Target, a DNA-damage-inducible protein D family protein from Bacteroidota (possibly a single domain): MKAEEIKALFKKFEKAAQEVEGIECWSARELQTLLGYSQWRNFELIIQKAKVSCSSVGENIAYHFADVSKMVSIGSGAEKQIDDLLLTR

Starting minibinder, 64 residues: SKEYIRGLAFAASSYAAYKIFIKEARKKSKELEKLAKEFVEKLKKGELTDEDVEKLENALRKAQ

Predicted structure:
């Protein structure tokens, strides 16, 4: 990859950060898109590996990974509940 | 791989991710750990170059 592509990606990560209850975090669904994973199932596997690695470096999983549900539009005003995850800075 | 490099770019934004990526790099080699740390630091400063990326890519191939 070129350094300019990576710099642009870093800026996108910084812009995607949101604040929830005073804590800066990212939606895993947004990270999936930015990281280039087309299938949520495959990205979920990466998240599970990250949770294992988080424990191995002495970090608390609950502090850095919070399960959430969100509503998304599916067309014609309809919504459905999907799973997501918040990852902290 | 491209996925690893993209993940390491996220590690420049997230300290939790940083710790995970650096620990994993150290397991593979001291060279990879050093280059990953330099990559993140230079990226945060806006000083990342194509040479920095190439060094990291080469170290990733060697650590397979």
């Amino acid at each position: 990859m070129k350094a300019e592509e990576i710099k642009a990606l870093f800026k996108k990560f910084e812009k995607a950060a949101q604040e929830v209850e005073g804590i800066e975090c990212w939606s895993a669904r947004e990270l999936q898109t930015l990281l280039g994973y087309s299938q949520w199932r495959n990205f979920e596997l990466i998240i599970q590996k990250a949770k294992v690695s988080c424990s191995s470096v002495g970090e608390n999983i609950a502090y850095h990974f919070a399960d959430v549900s969100k509503m998304v539009s599916i067309g014609s005003g309809a919504e459905k509940q999907i799973d997501d995850l918040l990852l902290t800075r | 791989s491209k996925e690893y490099i993209r993940g390491l770019a996220f590690a420049a934004s997230s300290y939790a991710a940083y710790k995970i990526f650096i620990k994993e790099a150290r397991k593979k080699s001291k060279e990879l750990e050093k280059l990953a740390k330099e990559f993140v630091e230079k990226l945060k400063k806006g000083e990342l170059t194509d040479e920095d990326v190439e060094k990291l890519e080469n170290a990733l191939r060697k650590a397979q």

The site is largely helical. Binder helix 1 lies against a nonpolar target surface that includes Ile6, Leu9, Phe10, Phe13, Trp26 and Leu35. Helix 2 reaches target Ala50, Glu59 and His64, while helices 3 and 4 and their connecting loop meet the target's N-terminal end.

All structures and binding outcomes here are computed by a predictive model, not measured. Each design makes swaps in the parent sequence, meaning the best binder so far, and is compared with it.

## Design 1

What do Ala9Val in helix 1 and Gly46Asp in the loop after helix 3 do?

Prediction: The pair is predicted to be harmless, but brings no gain and is not kept. Val9 rests against target Leu9, Phe10 and Phe13, which alanine only grazes, and Asp46 forms a salt bridge with target Lys7. Binder Lys2 and Arg6 lose target Met1, possibly offsetting these additions.

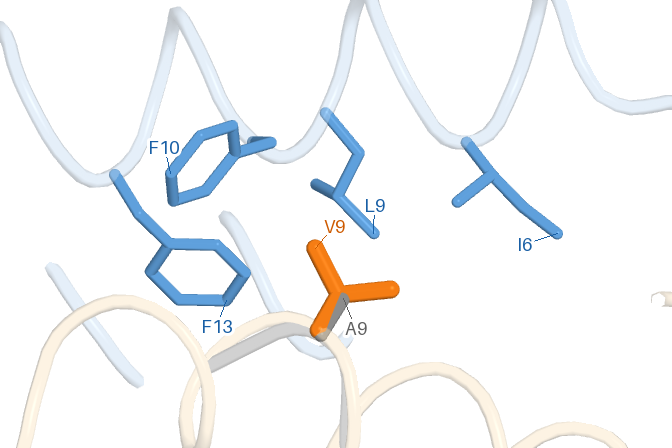
Ala9Val beside target Ile6, Leu9, Phe10 and Phe13, with the old side chain gray, the new one orange and target residues blue. In every panel, a dashed line is a polar contact in that particular model; the text counts only contacts that most of the models share.

## Design 2

Does Arg6Lys in helix 1 make a difference?

Prediction: The predicted effect is neutral, and the parent sequence stays. Both long, positive side chains lie against target Met1, Leu9 and Leu35, suggesting that either hydrocarbon stem can cover this patch.

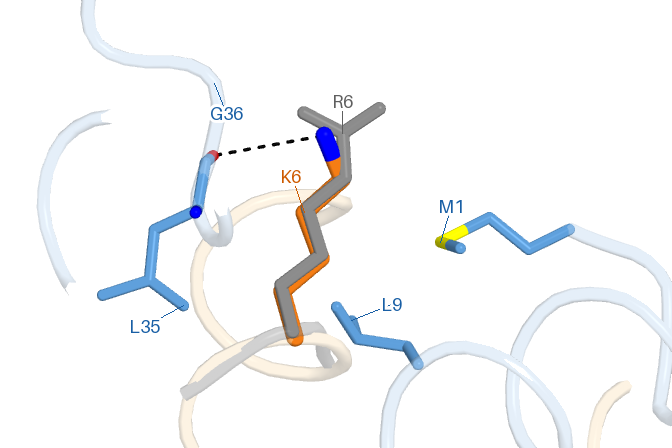
Arg6Lys with target Met1, Leu9, Leu35 and Gly36.

## Design 3

How does the binder fare with Ala9Tyr in helix 1 and Ser14Asn in the following loop?

Prediction: It comes out far behind in the prediction. In the parent sequence, Ala9 faces target Phe10 and Phe13, while Ser14 touches target Trp26 and hydrogen-bonds to the Thr88 backbone. The variant cannot be placed reliably. Tyrosine may be too large here, though either swap could be responsible.

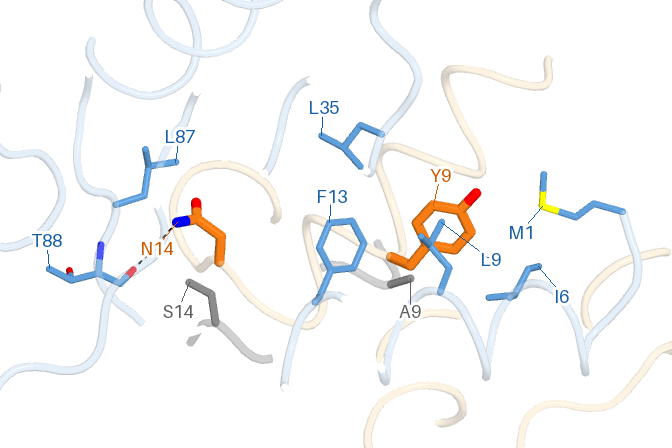
Ala9Tyr and Ser14Asn with target residues including Ile6, Leu9, Phe13 and Thr88.

## Design 4

What follows from Gly46Trp in the loop and Val53Leu in helix 4?

Prediction: The pair is predicted to improve binding, and both swaps enter the parent sequence. Glycine hardly reaches target Lys7, whereas tryptophan spreads over Lys7, Phe10 and Lys11, where an aromatic ring and lysine stems plausibly suit its broad face. Position 53 shifts from target Ala3 and Ile6 to Met1 and Lys2, and binder Tyr15 gains a backbone hydrogen bond with target Arg89. This design alone cannot divide the credit.

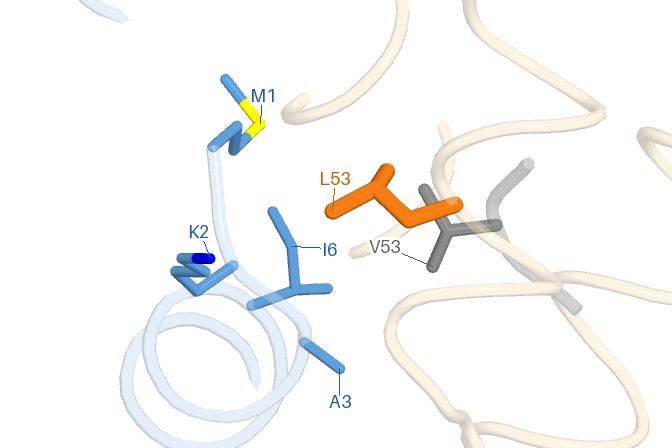
Val53Leu with target Met1, Lys2, Ala3 and Ile6.

## Design 5

What happens when helix 1 takes Phe10Val and Ser13Tyr?

Prediction: The predicted effect is strongly negative. In the parent sequence, binder Phe10 nestles among target Phe13, Trp26 and Leu31, and Ser13 hydrogen-bonds to target Glu14. No dependable arrangement emerges for the variant. Valine may underfill the aromatic site, tyrosine may crowd the serine's place, or both.

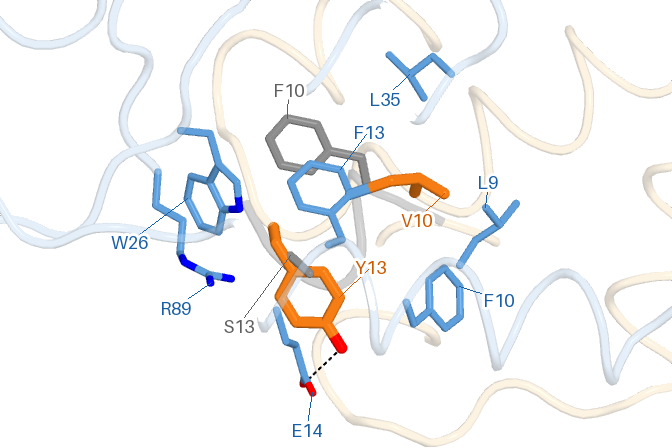
Phe10Val and Ser13Tyr with target residues including Phe13, Glu14, Trp26 and Arg89.

## Design 6

How do Phe10Arg in helix 1 and Leu48Ile in the loop affect binding?

Prediction: They are predicted to impair it severely, and the binder's placement becomes uncertain. Arginine would bring a charge among nonpolar target Phe13, Trp26 and Leu31, a likely cost. Replacing Leu48, which lies against target Ile6, may also contribute.

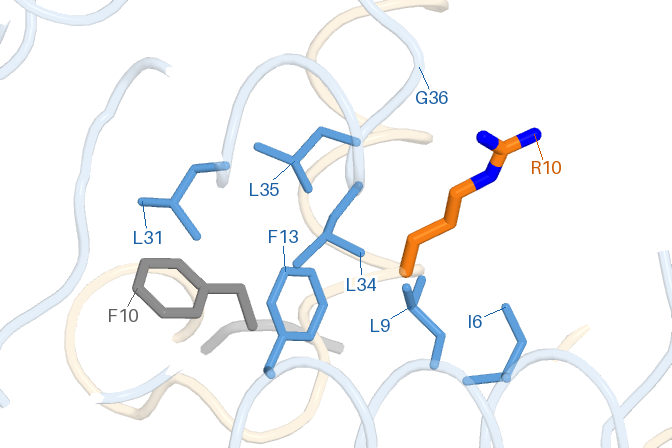
Phe10Arg laid onto the earlier design's pose, near target Leu9, Phe13, Leu31 and Leu35.

## Design 7

What is the effect of Lys23Asn in helix 2?

Prediction: The swap is predicted to be helpful and joins the parent sequence. Lysine only skims target Ser53 and Val57, and asparagine is similarly loose beside Lys49, Ala50 and Ser53, so local contacts explain little. Removing a positive charge near target Lys49 may help. Elsewhere, binder Tyr15 gains a hydrogen bond to target Glu59.

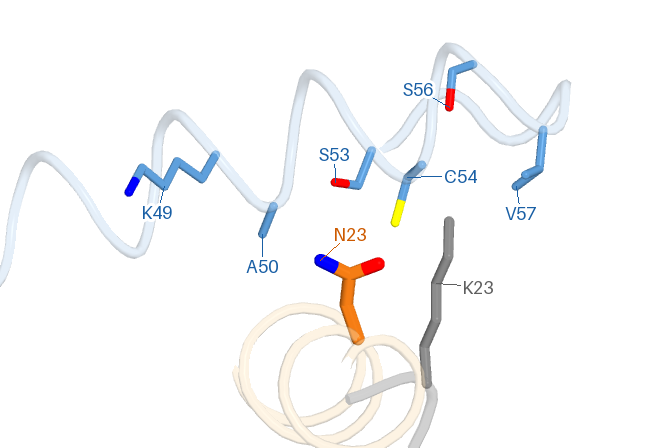
Lys23Asn with target residues including Lys49, Ala50, Ser53 and Val57.

## Design 8

Where do Tyr4Leu and Ala9Val, both in helix 1, leave the binder?

Prediction: It comes out ahead in the prediction, and both swaps are carried forward. Leu4 gives up tyrosine's faint contact with target Tyr37, while Val9 fills out against target Ile6, Leu9, Phe10 and Phe13. Binder Ile20 and Phe21 also gain target Ile46. Valine's nonpolar fit is an appealing explanation, but it brings no net gain in design 1, so the accompanying swaps probably matter.

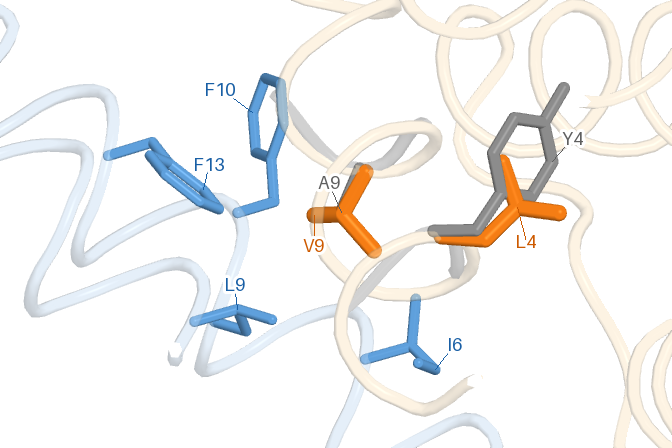
Ala9Val and Tyr4Leu with target Ile6, Leu9, Phe10 and Phe13.

## Design 9

What comes of Glu3Asp in helix 1 with Leu53Asp in helix 4?

Prediction: The predicted effect is negative. Position 3 still touches target Tyr37. Asp53 keeps target Met1 and Ile6 and hydrogen-bonds to the Met1 backbone, but loses Lys2. A charge beside nonpolar residues may cost more than that bond returns. Helix 2 also loses contacts with target Ile46 and Glu59.

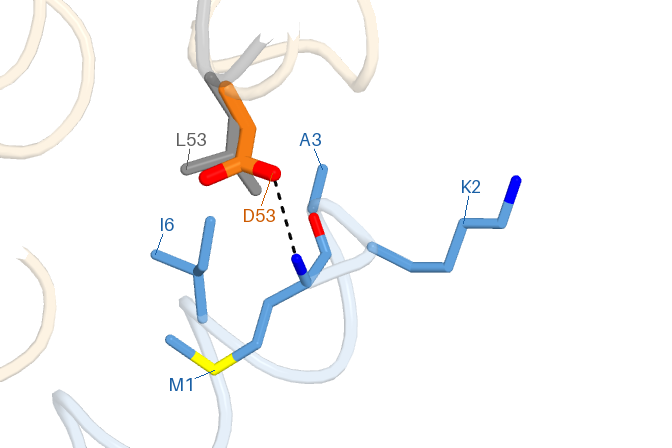
Leu53Asp with target Met1, Lys2, Ala3 and Ile6.

## Design 10

How does Ala16Phe in helix 2 play out alongside Trp46Asp in the loop?

Prediction: Together they are predicted to be very harmful. Position 16 moves from target Phe65 to Cys54 and His64, and binder Ser14 loses its bond to target Thr88. Asp46 trades tryptophan's cover of target Lys7, Phe10 and Lys11 for a salt bridge to Lys7. Both crowding at 16 and lost packing at 46 are plausible causes.

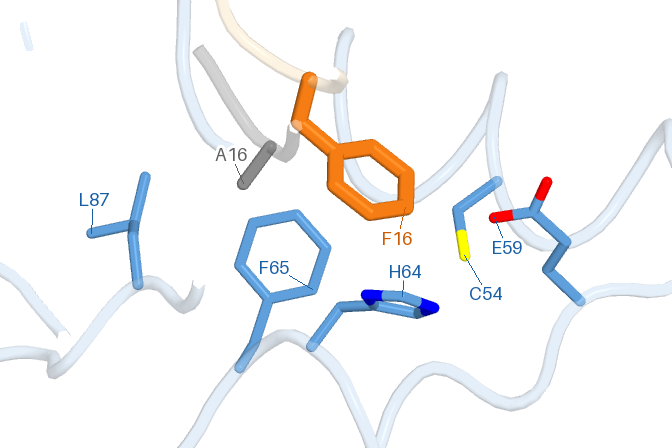
Ala16Phe with target Cys54, Glu59, His64, Phe65 and Leu87.

## Design 11

What does Gly7Tyr in helix 1 do?

Prediction: It is predicted to impair binding greatly. Glycine scarcely meets target Leu35, whereas tyrosine contacts Leu35 and Tyr37 and hydrogen-bonds to the latter. However, binder Tyr15 loses target Glu59 and His64, and Ala16 loses target Phe65. The added bulk may push helix 2 out of place.

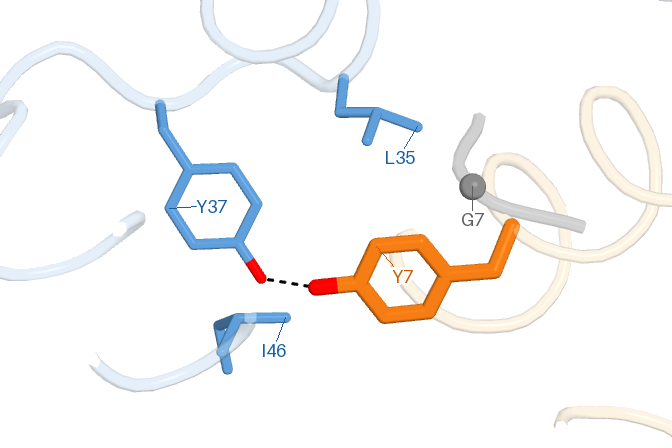
Gly7Tyr with target Leu35, Tyr37 and Ile46.

## Design 12

What results from Glu24Phe in helix 2 and Trp46Gly in the loop?

Prediction: This design falls far behind in the prediction. Glu24 rests on target Ile46, but phenylalanine finds no lasting partner. Gly46 gives up target Phe10 and Lys11 and only brushes Lys7. Both positions lose packing, so neither can take the blame alone.

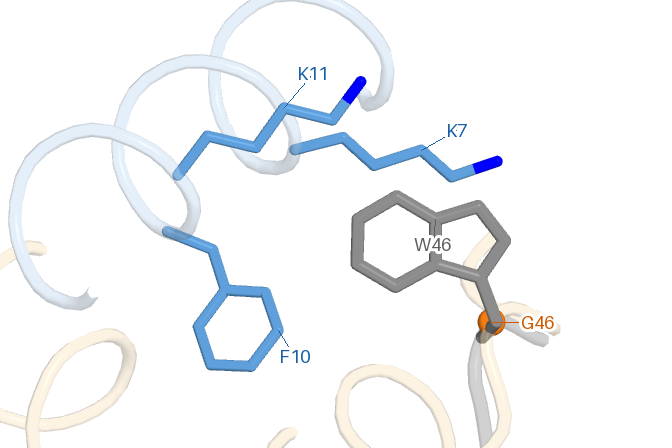
Trp46Gly with target Lys7, Phe10 and Lys11.

## Design 13

How does the binder respond to Phe10Trp and Ser13Val in helix 1?

Prediction: A large negative effect is predicted. Tryptophan keeps phenylalanine's partners and adds target Leu35 and Leu87. Valine retains the backbone bond to target Arg89 but lacks the hydroxyl that bonds to Glu14. Helix 2 also loses contacts with target Ile46, Cys54 and Phe65. The missing bond or the extra bulk could explain the result.

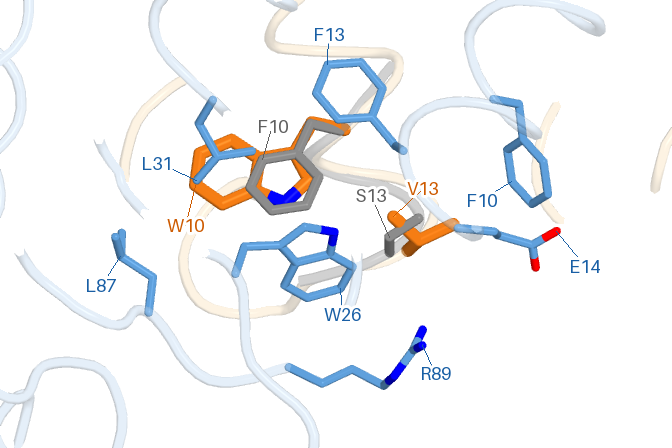
Phe10Trp and Ser13Val with target residues including Phe13, Glu14, Trp26 and Leu31.

## Design 14

What changes with Tyr15Asp in helix 2 and Leu53Val in helix 4?

Prediction: The pair is predicted to be harmful. Asp15 keeps the backbone bond with target Arg89 but loses tyrosine's hydrogen bond to Glu59 and its contact with His64. Its charge may also repel that glutamate. Val53 holds target Met1 and Ile6 while exchanging Lys2 for Ala3.

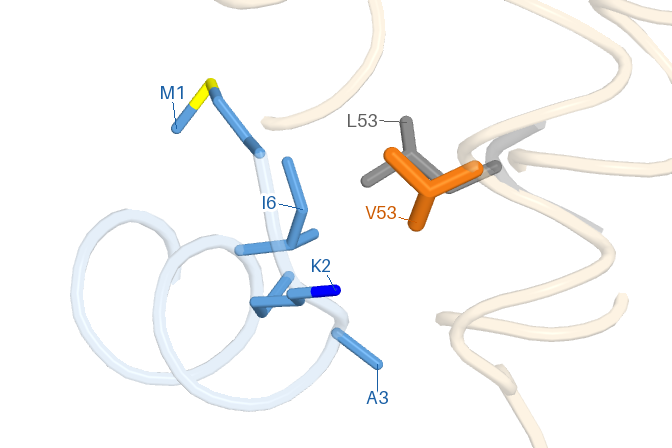
Leu53Val with target Met1, Lys2, Ala3 and Ile6.

## Design 15

What does Phe39Arg in helix 3 mean for binding?

Prediction: The swap is predicted to be highly harmful. Phenylalanine leans on target Ile6, while arginine makes no stable target contact. The binder shifts, and helix 1 loses contacts with target Leu9, Phe13 and Tyr37. This suggests that the nonpolar ring helps position the whole binder.

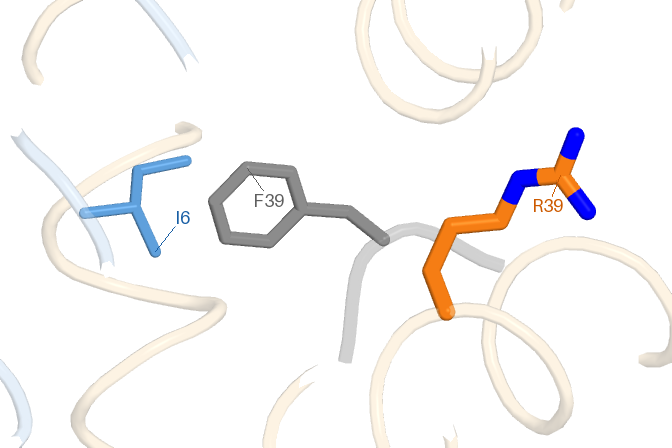
Phe39Arg with target Ile6.

## Design 16

How does Leu43Tyr in helix 3 compare?

Prediction: It comes out behind in the prediction. Both side chains touch target Ile6 and Phe10, but binder Ala12, Trp46 and Leu48 lose target Phe10, Lys11 and Ile6, respectively. The larger ring may disturb its neighbours' fit.

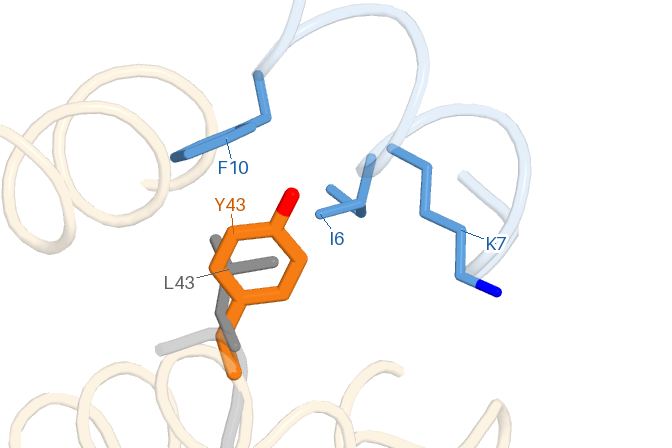
Leu43Tyr with target Ile6, Lys7 and Phe10.

## Design 17

What does Leu53Val in helix 4 do alone?

Prediction: It is predicted to be harmless, with no gain, so the parent sequence stays. Valine again keeps target Met1 and Ile6 and exchanges Lys2 for Ala3. This points to Tyr15Asp as the cost in design 14 and, less directly, to Gly46Trp as the benefit in design 4.

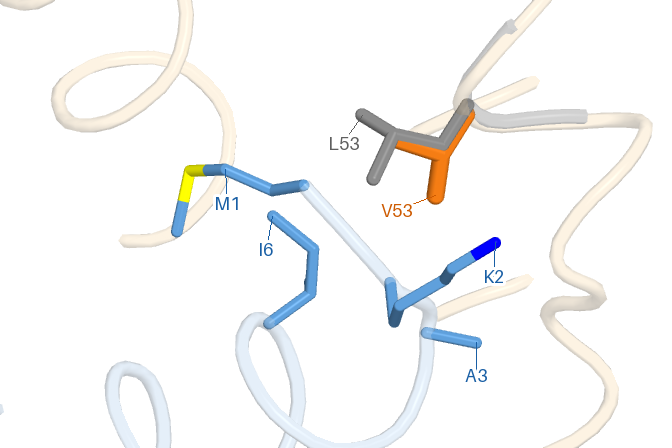
Leu53Val beside target Met1, Lys2, Ala3 and Ile6.

## What the predictions favor

The overall best is design 8, carrying Tyr4Leu, Ala9Val, Lys23Asn, Gly46Trp and Val53Leu. It comes out far ahead of the start in the prediction, with a confidently modelled interface.

Its sequence: SKELIRGLVFAASSYAAYKIFINEARKKSKELEKLAKEFVEKLKKWELTDEDLEKLENALRKAQ

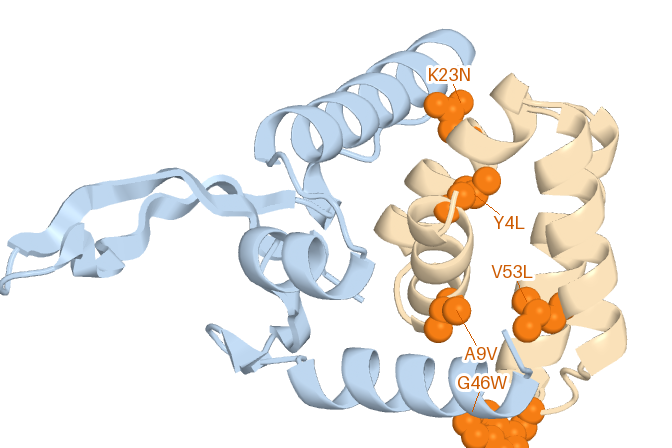
The whole final complex, with the target pale blue, the binder pale orange and side chains that differ from the start as orange spheres.

In helix 1, the predictions favor a closely sized fit: Val9 against target Leu9 and Phe10, binder Phe10 among target Phe13, Trp26 and Leu31, and Ser13 bonding to target Glu14. In helix 2, they favor Tyr15 beside target Glu59 and His64, a small Ala16, and a neutral Asn23, which hydrogen-bonds to target Ser53 in the best design.

Around target Ile6, they favor nonpolar Phe39 and Leu43, with leucine or valine at 53. Nearby, the broad ring of binder Trp46 covers target Lys7, Phe10 and Lys11.

Single swaps argue against tyrosine at binder positions 7 and 43 and arginine at 39. Paired swaps caution, less certainly, against large rings at 9 and 16, aspartate at 15 and 53, and replacing binder Phe10, Ser13 or Trp46. Added local contact tends to be favored only when the rest of the interface stays seated.